Q: The target is adenylyl-sulfate kinase from Actinomycetes, and the binder is a nanobody, numbered sequentially.

Target: MTQKPVLVVLGGLPGSGKTTLARELARATRAVHVRIDTLEQAIVQSSLAVPDAAEAGYAAGARVALDNLRLGLPVVADCVNPVRASQEGWRGVADEAGVRIVEVHVVCSDPVEHRRRVEERVADIPGHRQPTWSDVASRSLDAWPEATVVDTAGRSPAALADEVRALVG

Starting nanobody: QVQLVESGGGLVQPGRSLRLSCAASGYTPDYFLIAWYRQAPGKQRELVASITSGGRTYYADSVKGRFTISRDNGKNTVYLQMNSLKPEDTAVYYCNVYFFYYWGQGTQVTVSS

Here is the predicted structure of the unmutated complex.
Amino acid sequence: MTQKPVLVVLGGLPGSGKTTLARELARATRAVHVRIDTLEQAIVQSSLAVPDAAEAGYAAGARVALDNLRLGLPVVADCVNPVRASQEGWRGVADEAGVRIVEVHVVCSDPVEHRRRVEERVADIPGHRQPTWSDVASRSLDAWPEATVVDTAGRSPAALADEVRALVG
Amino acid sequence: QVQLVESGGGLVQPGRSLRLSCAASGYTPDYFLIAWYRQAPGKQRELVASITSGGRTYYADSVKGRFTISRDNGKNTVYLQMNSLKPEDTAVYYCNVYFFYYWGQGTQVTVSS
Repeated sequence: MTQKPVLVVLGGLPGSGKTTLARELARATRAVHVRIDTLEQAIVQSSLAVPDAAEAGYAAGARVALDNLRLGLPVVADCVNPVRASQEGWRGVADEAGVRIVEVHVVCSDPVEHRRRVEERVADIPGHRQPTWSDVASRSLDAWPEATVVDTAGRSPAALADEVRALVG
Repeated sequence: QVQLVESGGGLVQPGRSLRLSCAASGYTPDYFLIAWYRQAPGKQRELVASITSGGRTYYADSVKGRFTISRDNGKNTVYLQMNSLKPEDTAVYYCNVYFFYYWGQGTQVTVSS
């Protein structure tokens, strides 16, 4: 390996456009896409019969990310990232892997468009209960000052992917 | 199962110091973050300080310059050195290994004249 991989963390509320962006970025950079929602649904739908994944999705996602970073593979982590502890946790993954981290807070600043995205969203994870607009609108996130804010309102996914790709370098 | 034991709390006068300890039992070979939280009566639990396995630290604004988090690599123990204590630091203090939400009983810190 002549160049260390980068850990990219794309965080944001449901309907912000973060997963679309994560997929575009991962495709363009050949990164491993670690989507916490996917892990959480697999856990809650398993024979463990738990009502929610609690921290298990983040725990599994962090370890998968570390394994792949240690193999020299870039990683795009895709999650809400709602609390300071999860934000610091991803920085801990990067520290453990000895790699650079790029933190992006994906938002949709147009509330009409954001609501439309949440309400018109089609589940791409079987059995995944989609949050309501009320759930999303009332959700409080801890401050994430280390992250670059990327606003998806009125912008194409391709243009946004190019912008984030430039941040990765 | 991972078990966390907090210790070192007590009653102290303003301006004095305490050192809290968090000892983890059980196996957590890649615990990316160990954190201290506190909860005052009637308030939400808040993150006070954290340290990554690589030594990167975070401090809440209310404690910067007064509190220091550190780690003893050989003993799976994390410390919170609390200097210049103020009445508003009065709370139950909890430690937690991130990605494994195990909460102990905590250790009470009371700062009063």

A: All structures and binding outcomes here are computed estimates, and none has been measured.

Q: The first mutant has isoleucine in place of the nanobody's Asp30, in CDR1, which forms a salt bridge and a backbone hydrogen bond with target Arg63. Which binds more strongly, mutant or parent?

A: The parent is predicted to, by far. The mutant finds no reliable pose, probably because a greasy side chain suits this charged patch poorly.

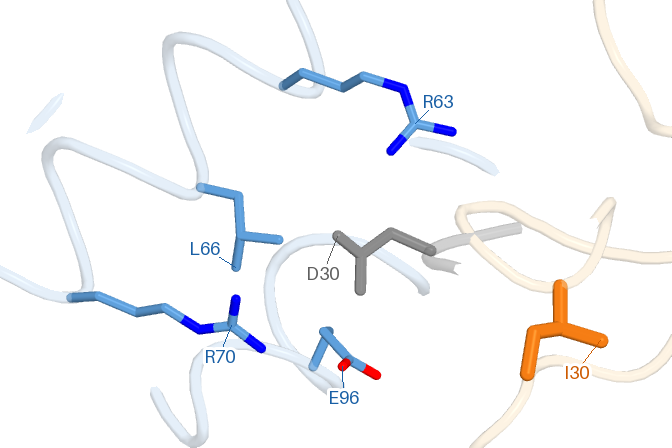
Isoleucine (orange) in place of Asp30 (gray), overlaid on the parent's pose, with target Arg63, Leu66, Arg70 and Glu96 (blue). The close-ups each come from a single predicted structure, whose polar contacts are dashed; only those that persist from model to model count as bonds in the text.

Q: How does binding compare with glycine in place of Ser53, a CDR2 residue that hydrogen-bonds to target Glu96?

A: It is predicted to be much weaker, with no dependable pose. Glycine removes the hydroxyl and may loosen the loop.

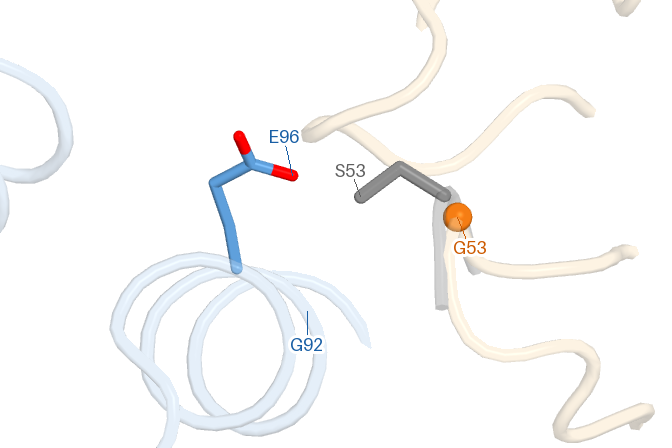
Glycine in place of Ser53, with target Gly92 and Glu96.

Q: Tyr98 in CDR3 lies against target Ala85, Ser86 and Gly89, hydrogen-bonding to the Ser86 backbone. Does isoleucine there keep, gain or lose binding?

A: A gain is expected, and this becomes the parent. Isoleucine only grazes target Ala85, Glu88 and Gly89, but the nanobody's Phe99 now reaches Ser86 and its Thr52 packs against Asp95. A smaller side chain may let these neighbors settle against the helix.

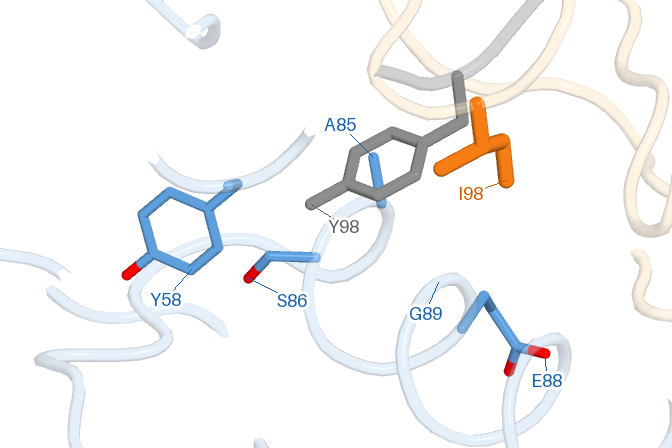
Isoleucine in place of Tyr98, with target Ala85, Ser86, Glu88 and Gly89.

Q: Next come glutamate in place of Pro29, a CDR1 residue without steady target contact, and proline in place of Tyr101, which rests on target Glu55 from CDR3. Which design ranks higher?

A: The mutant appears stronger in the model, and both edits carry forward. Glu29 makes no steady contact and Pro101 still rests on Glu55, so the contacts neither explain the gain nor single out an edit.

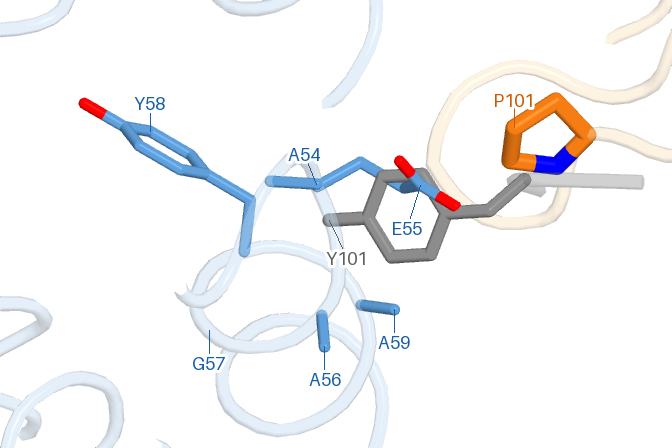
Proline in place of Tyr101, with target Glu55, Tyr58 and Ala59.

Q: Leu33 in CDR1 packs against target Glu88, Gly89 and Gly92. How does valine compare?

A: It is predicted to bind more tightly and is kept. Valine only brushes those residues, while the nanobody's Phe32 regains target Ala62 and Arg63, and its Asp30 recovers the backbone bond to Arg63. Glycines leave the helix surface flat, so less bulk may seat CDR1 better.

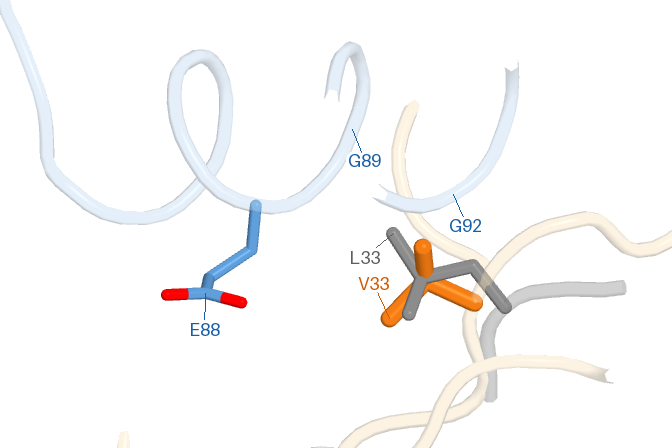
Valine in place of Leu33, with target Glu88, Gly89 and Gly92.

Q: Arg56 in CDR2 forms a salt bridge with target Asp95 but lies against the like-charged Arg91. Is binding retained with glutamine?

A: It is expected to hold about level, so the parent stays. Glutamine hydrogen-bonds to Asp95, as does the backbone of the nanobody's Gly54. Losing attraction and repulsion together may roughly cancel out.

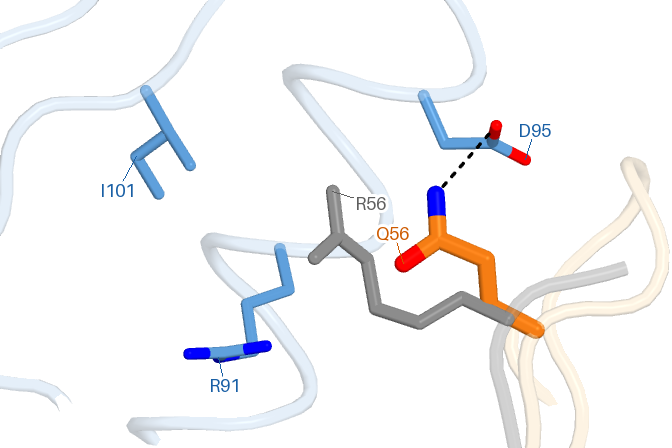
Glutamine in place of Arg56, with target Arg91 and Asp95.

Q: Take leucine in place of Glu29, which now grazes target Glu96, plus arginine in place of CDR2's Tyr58, which packs on target Arg84 and Glu88. Which design is stronger?

A: The parent, by a wide predicted margin, and the mutant has no trustworthy pose. Trading a packed ring for a positive charge beside Arg84 is a plausible cause, but the edits aren't separated.

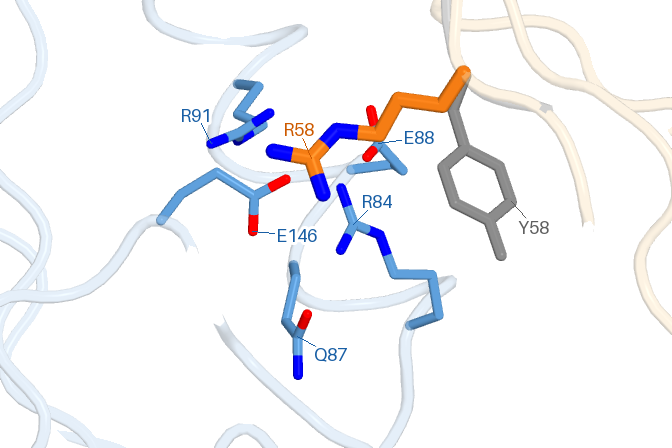
Arginine in place of Tyr58, overlaid on the parent's pose, with target Arg84, Glu88 and Arg91.

Q: What about glutamate in place of Asp30, the partner of target Arg63?

A: Predicted binding is much the same, and the parent stands. Glutamate loses the backbone bond but keeps the salt bridge and packs against Arg63, so either acid seems to fit.

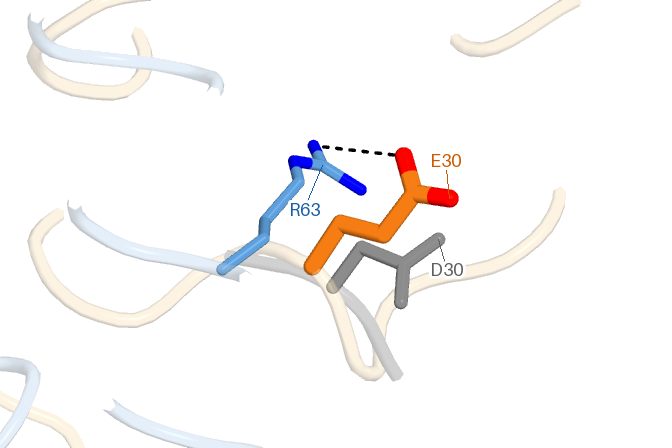
Glutamate in place of Asp30, with target Arg63.

Q: CDR2's Ser50 just reaches target Glu88, and Ile98 packs on target Ala85. With leucine in place of Ser50 and valine in place of Ile98, does binding rise, hold or fall?

A: It is expected to fall sharply, so both edits are dropped. Valine still meets Ala85 and leucine presses on Glu88, while the nanobody's Phe32 loses target Ala62 and its Thr52 stops packing on Asp95. The interface seems to shift, though either edit could be responsible.

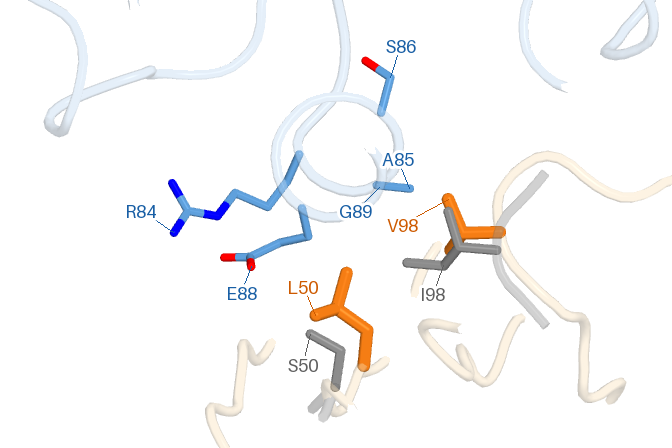
Leucine in place of Ser50 and valine in place of Ile98, with target Ala85 and Glu88.

Q: How does leucine in place of Ser50, beside target Glu88, rank alone?

A: The parent is again predicted to be far stronger, so leucine suffices for such a loss. It packs on Glu88, and the nanobody's Arg56 gains a salt bridge there, but its Asp30 loses both bonds to target Arg63. Bulk against this acid probably pushes the nanobody out of position.

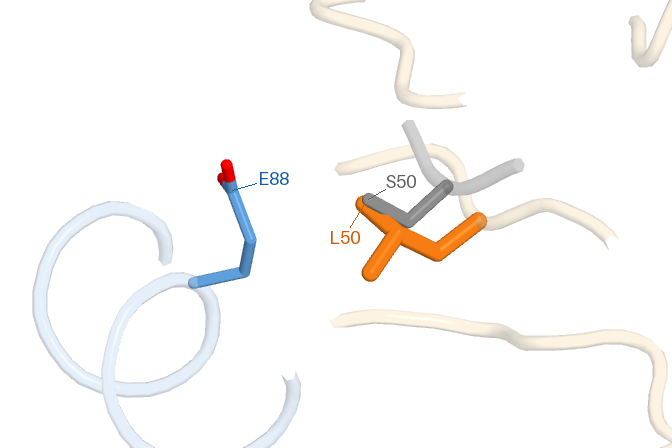
Leucine in place of Ser50, with target Glu88.

Q: Phe99 in CDR3 spans two helices, touching target Tyr58, Ala59, Ala62, Ser86 and Gly89. How does tyrosine compare?

A: It is modelled to bind about equally and isn't adopted. The ring keeps target Tyr58 and Ala59 and trades the rest for Glu55, perhaps to accommodate its hydroxyl.

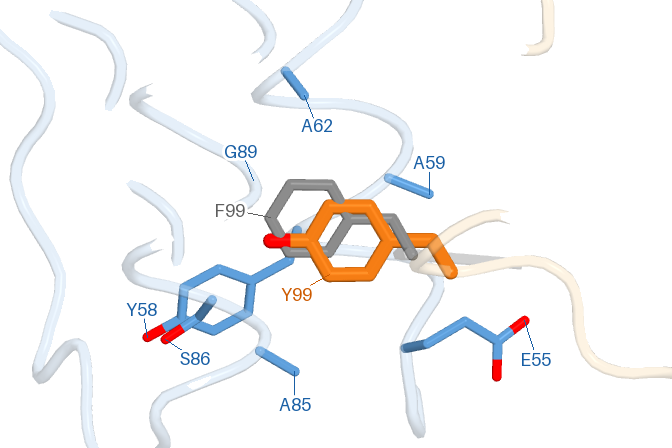
Tyrosine in place of Phe99, with target Glu55, Tyr58, Ala59 and Ala62.

Q: Suppose asparagine goes in place of that Phe99, and threonine in place of Ser53, the partner of target Glu96. Is binding kept, gained or lost?

A: A loss is predicted, leaving the parent unchanged. Threonine keeps the Glu96 bond, but asparagine touches only target Tyr58 and Ala59, and the nanobody's Phe32 slips off Ala62 and Arg63. The missing ring is the likelier cause, though neither edit is isolated.

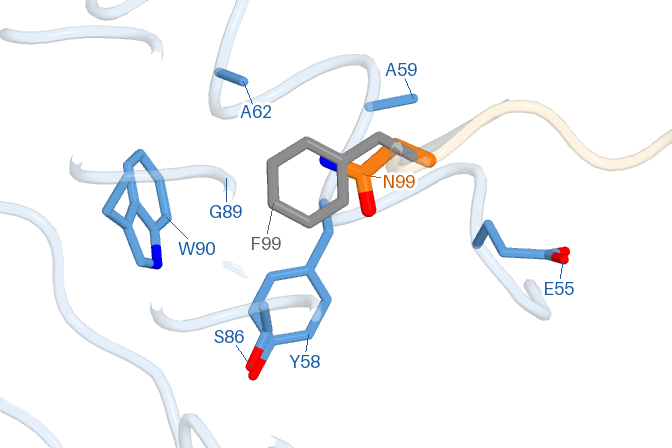
Asparagine in place of Phe99, with target Tyr58, Ala59, Ala62 and Gly89.

Q: Phe100 in CDR3 has no steady target contact in this parent. Which ranks higher, it or threonine?

A: Threonine appears stronger in the prediction and carries forward. It merely skims target Glu55, which explains little. Shedding an unused hydrophobic ring near charged residues may help.

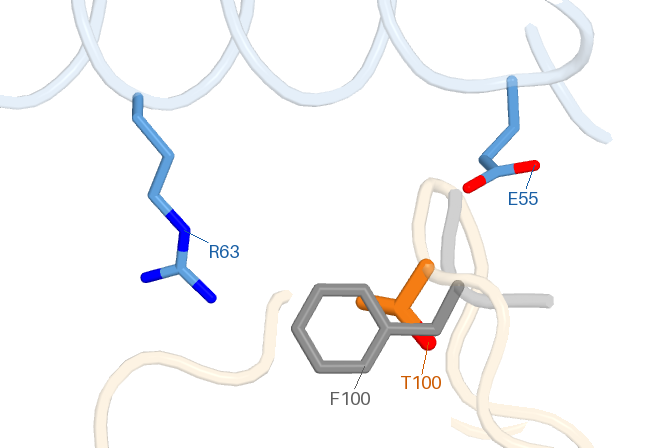
Threonine in place of Phe100, with target Glu55 and Arg63.

Q: How does the nanobody fare with proline in place of its Tyr58, which lies on target Arg84 and Glu88?

A: It is predicted to bind far more weakly, and the edit is discarded. Proline keeps Glu88 but loses Arg84, suggesting that the aromatic ring against this arginine matters. Proline may also distort the strand.

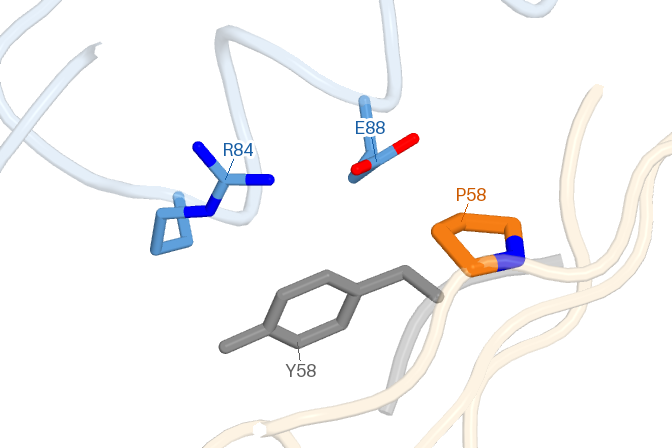
Proline in place of Tyr58, with target Arg84 and Glu88.

Q: Phe32 in CDR1 nestles among target Ala62, Arg63, Leu66, Gly92 and Val93. Does leucine preserve binding?

A: It is expected to, roughly, so the parent remains. Leucine gives up Ala62 and Leu66, keeps the others and adds Glu96. This largely nonpolar patch apparently doesn't require a ring.

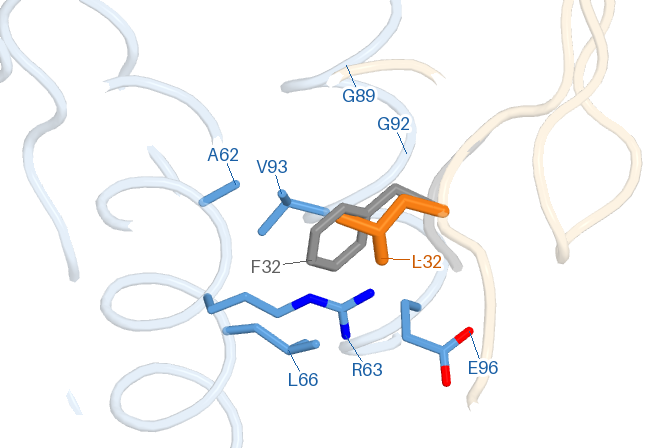
Leucine in place of Phe32, with target Arg63, Gly92, Val93 and Glu96.

Q: Consider tyrosine in place of that Phe32, with asparagine in place of Asp30, which now bridges target Arg63 and Arg70 but sits near Glu96. Which design binds more strongly?

A: Neither; they look equivalent in the model, and the parent stays. Asparagine only brushes target Leu66 and Arg70, and tyrosine packs just on Arg63. Relief of repulsion from Glu96 may offset some losses, but the contacts don't explain the tie. The charge at position 30 seems dispensable, at least in this pairing.

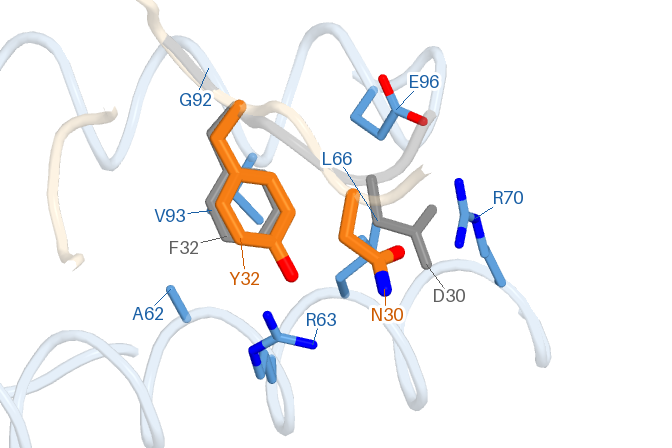
Asparagine in place of Asp30 and tyrosine in place of Phe32, with target Arg63, Leu66, Arg70 and Glu96.

Q: Which design is best overall?

A: The one carrying Glu29, Val33, Ile98, Thr100 and Pro101. It has a confidently modelled interface and is predicted to bind far better than the start.

Final nanobody: QVQLVESGGGLVQPGRSLRLSCAASGYTEDYFVIAWYRQAPGKQRELVASITSGGRTYYADSVKGRFTISRDNGKNTVYLQMNSLKPEDTAVYYCNVIFTPYWGQGTQVTVSS

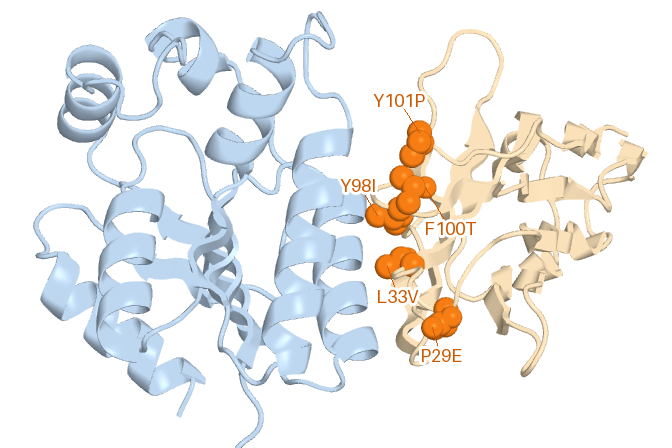
The final complex, with the target pale blue, the nanobody pale orange and the changed side chains as orange spheres.

Q: What does this target want from a binder?

A: The predictions favor nonpolar bulk on its helices, flanked by polar contacts. That means phenylalanine or leucine at nanobody position 32, over target Gly92 and Val93, an aromatic ring at 99 against target Tyr58, and tyrosine at 58 against target Arg84 and Glu88. They also favor a polar, typically acidic residue at 30 near target Arg63, a hydroxyl at 53 for Glu96, and hydrogen-bond donors at 52 and 56 for Asp95.

Smaller side chains do better at 33, 98 and 100 than the starting ones, even with little direct contact. The edits to avoid are isoleucine at 30, leucine at 50, glycine at 53, proline at 58 and, less certainly, any other loss of the rings at 58 and 99.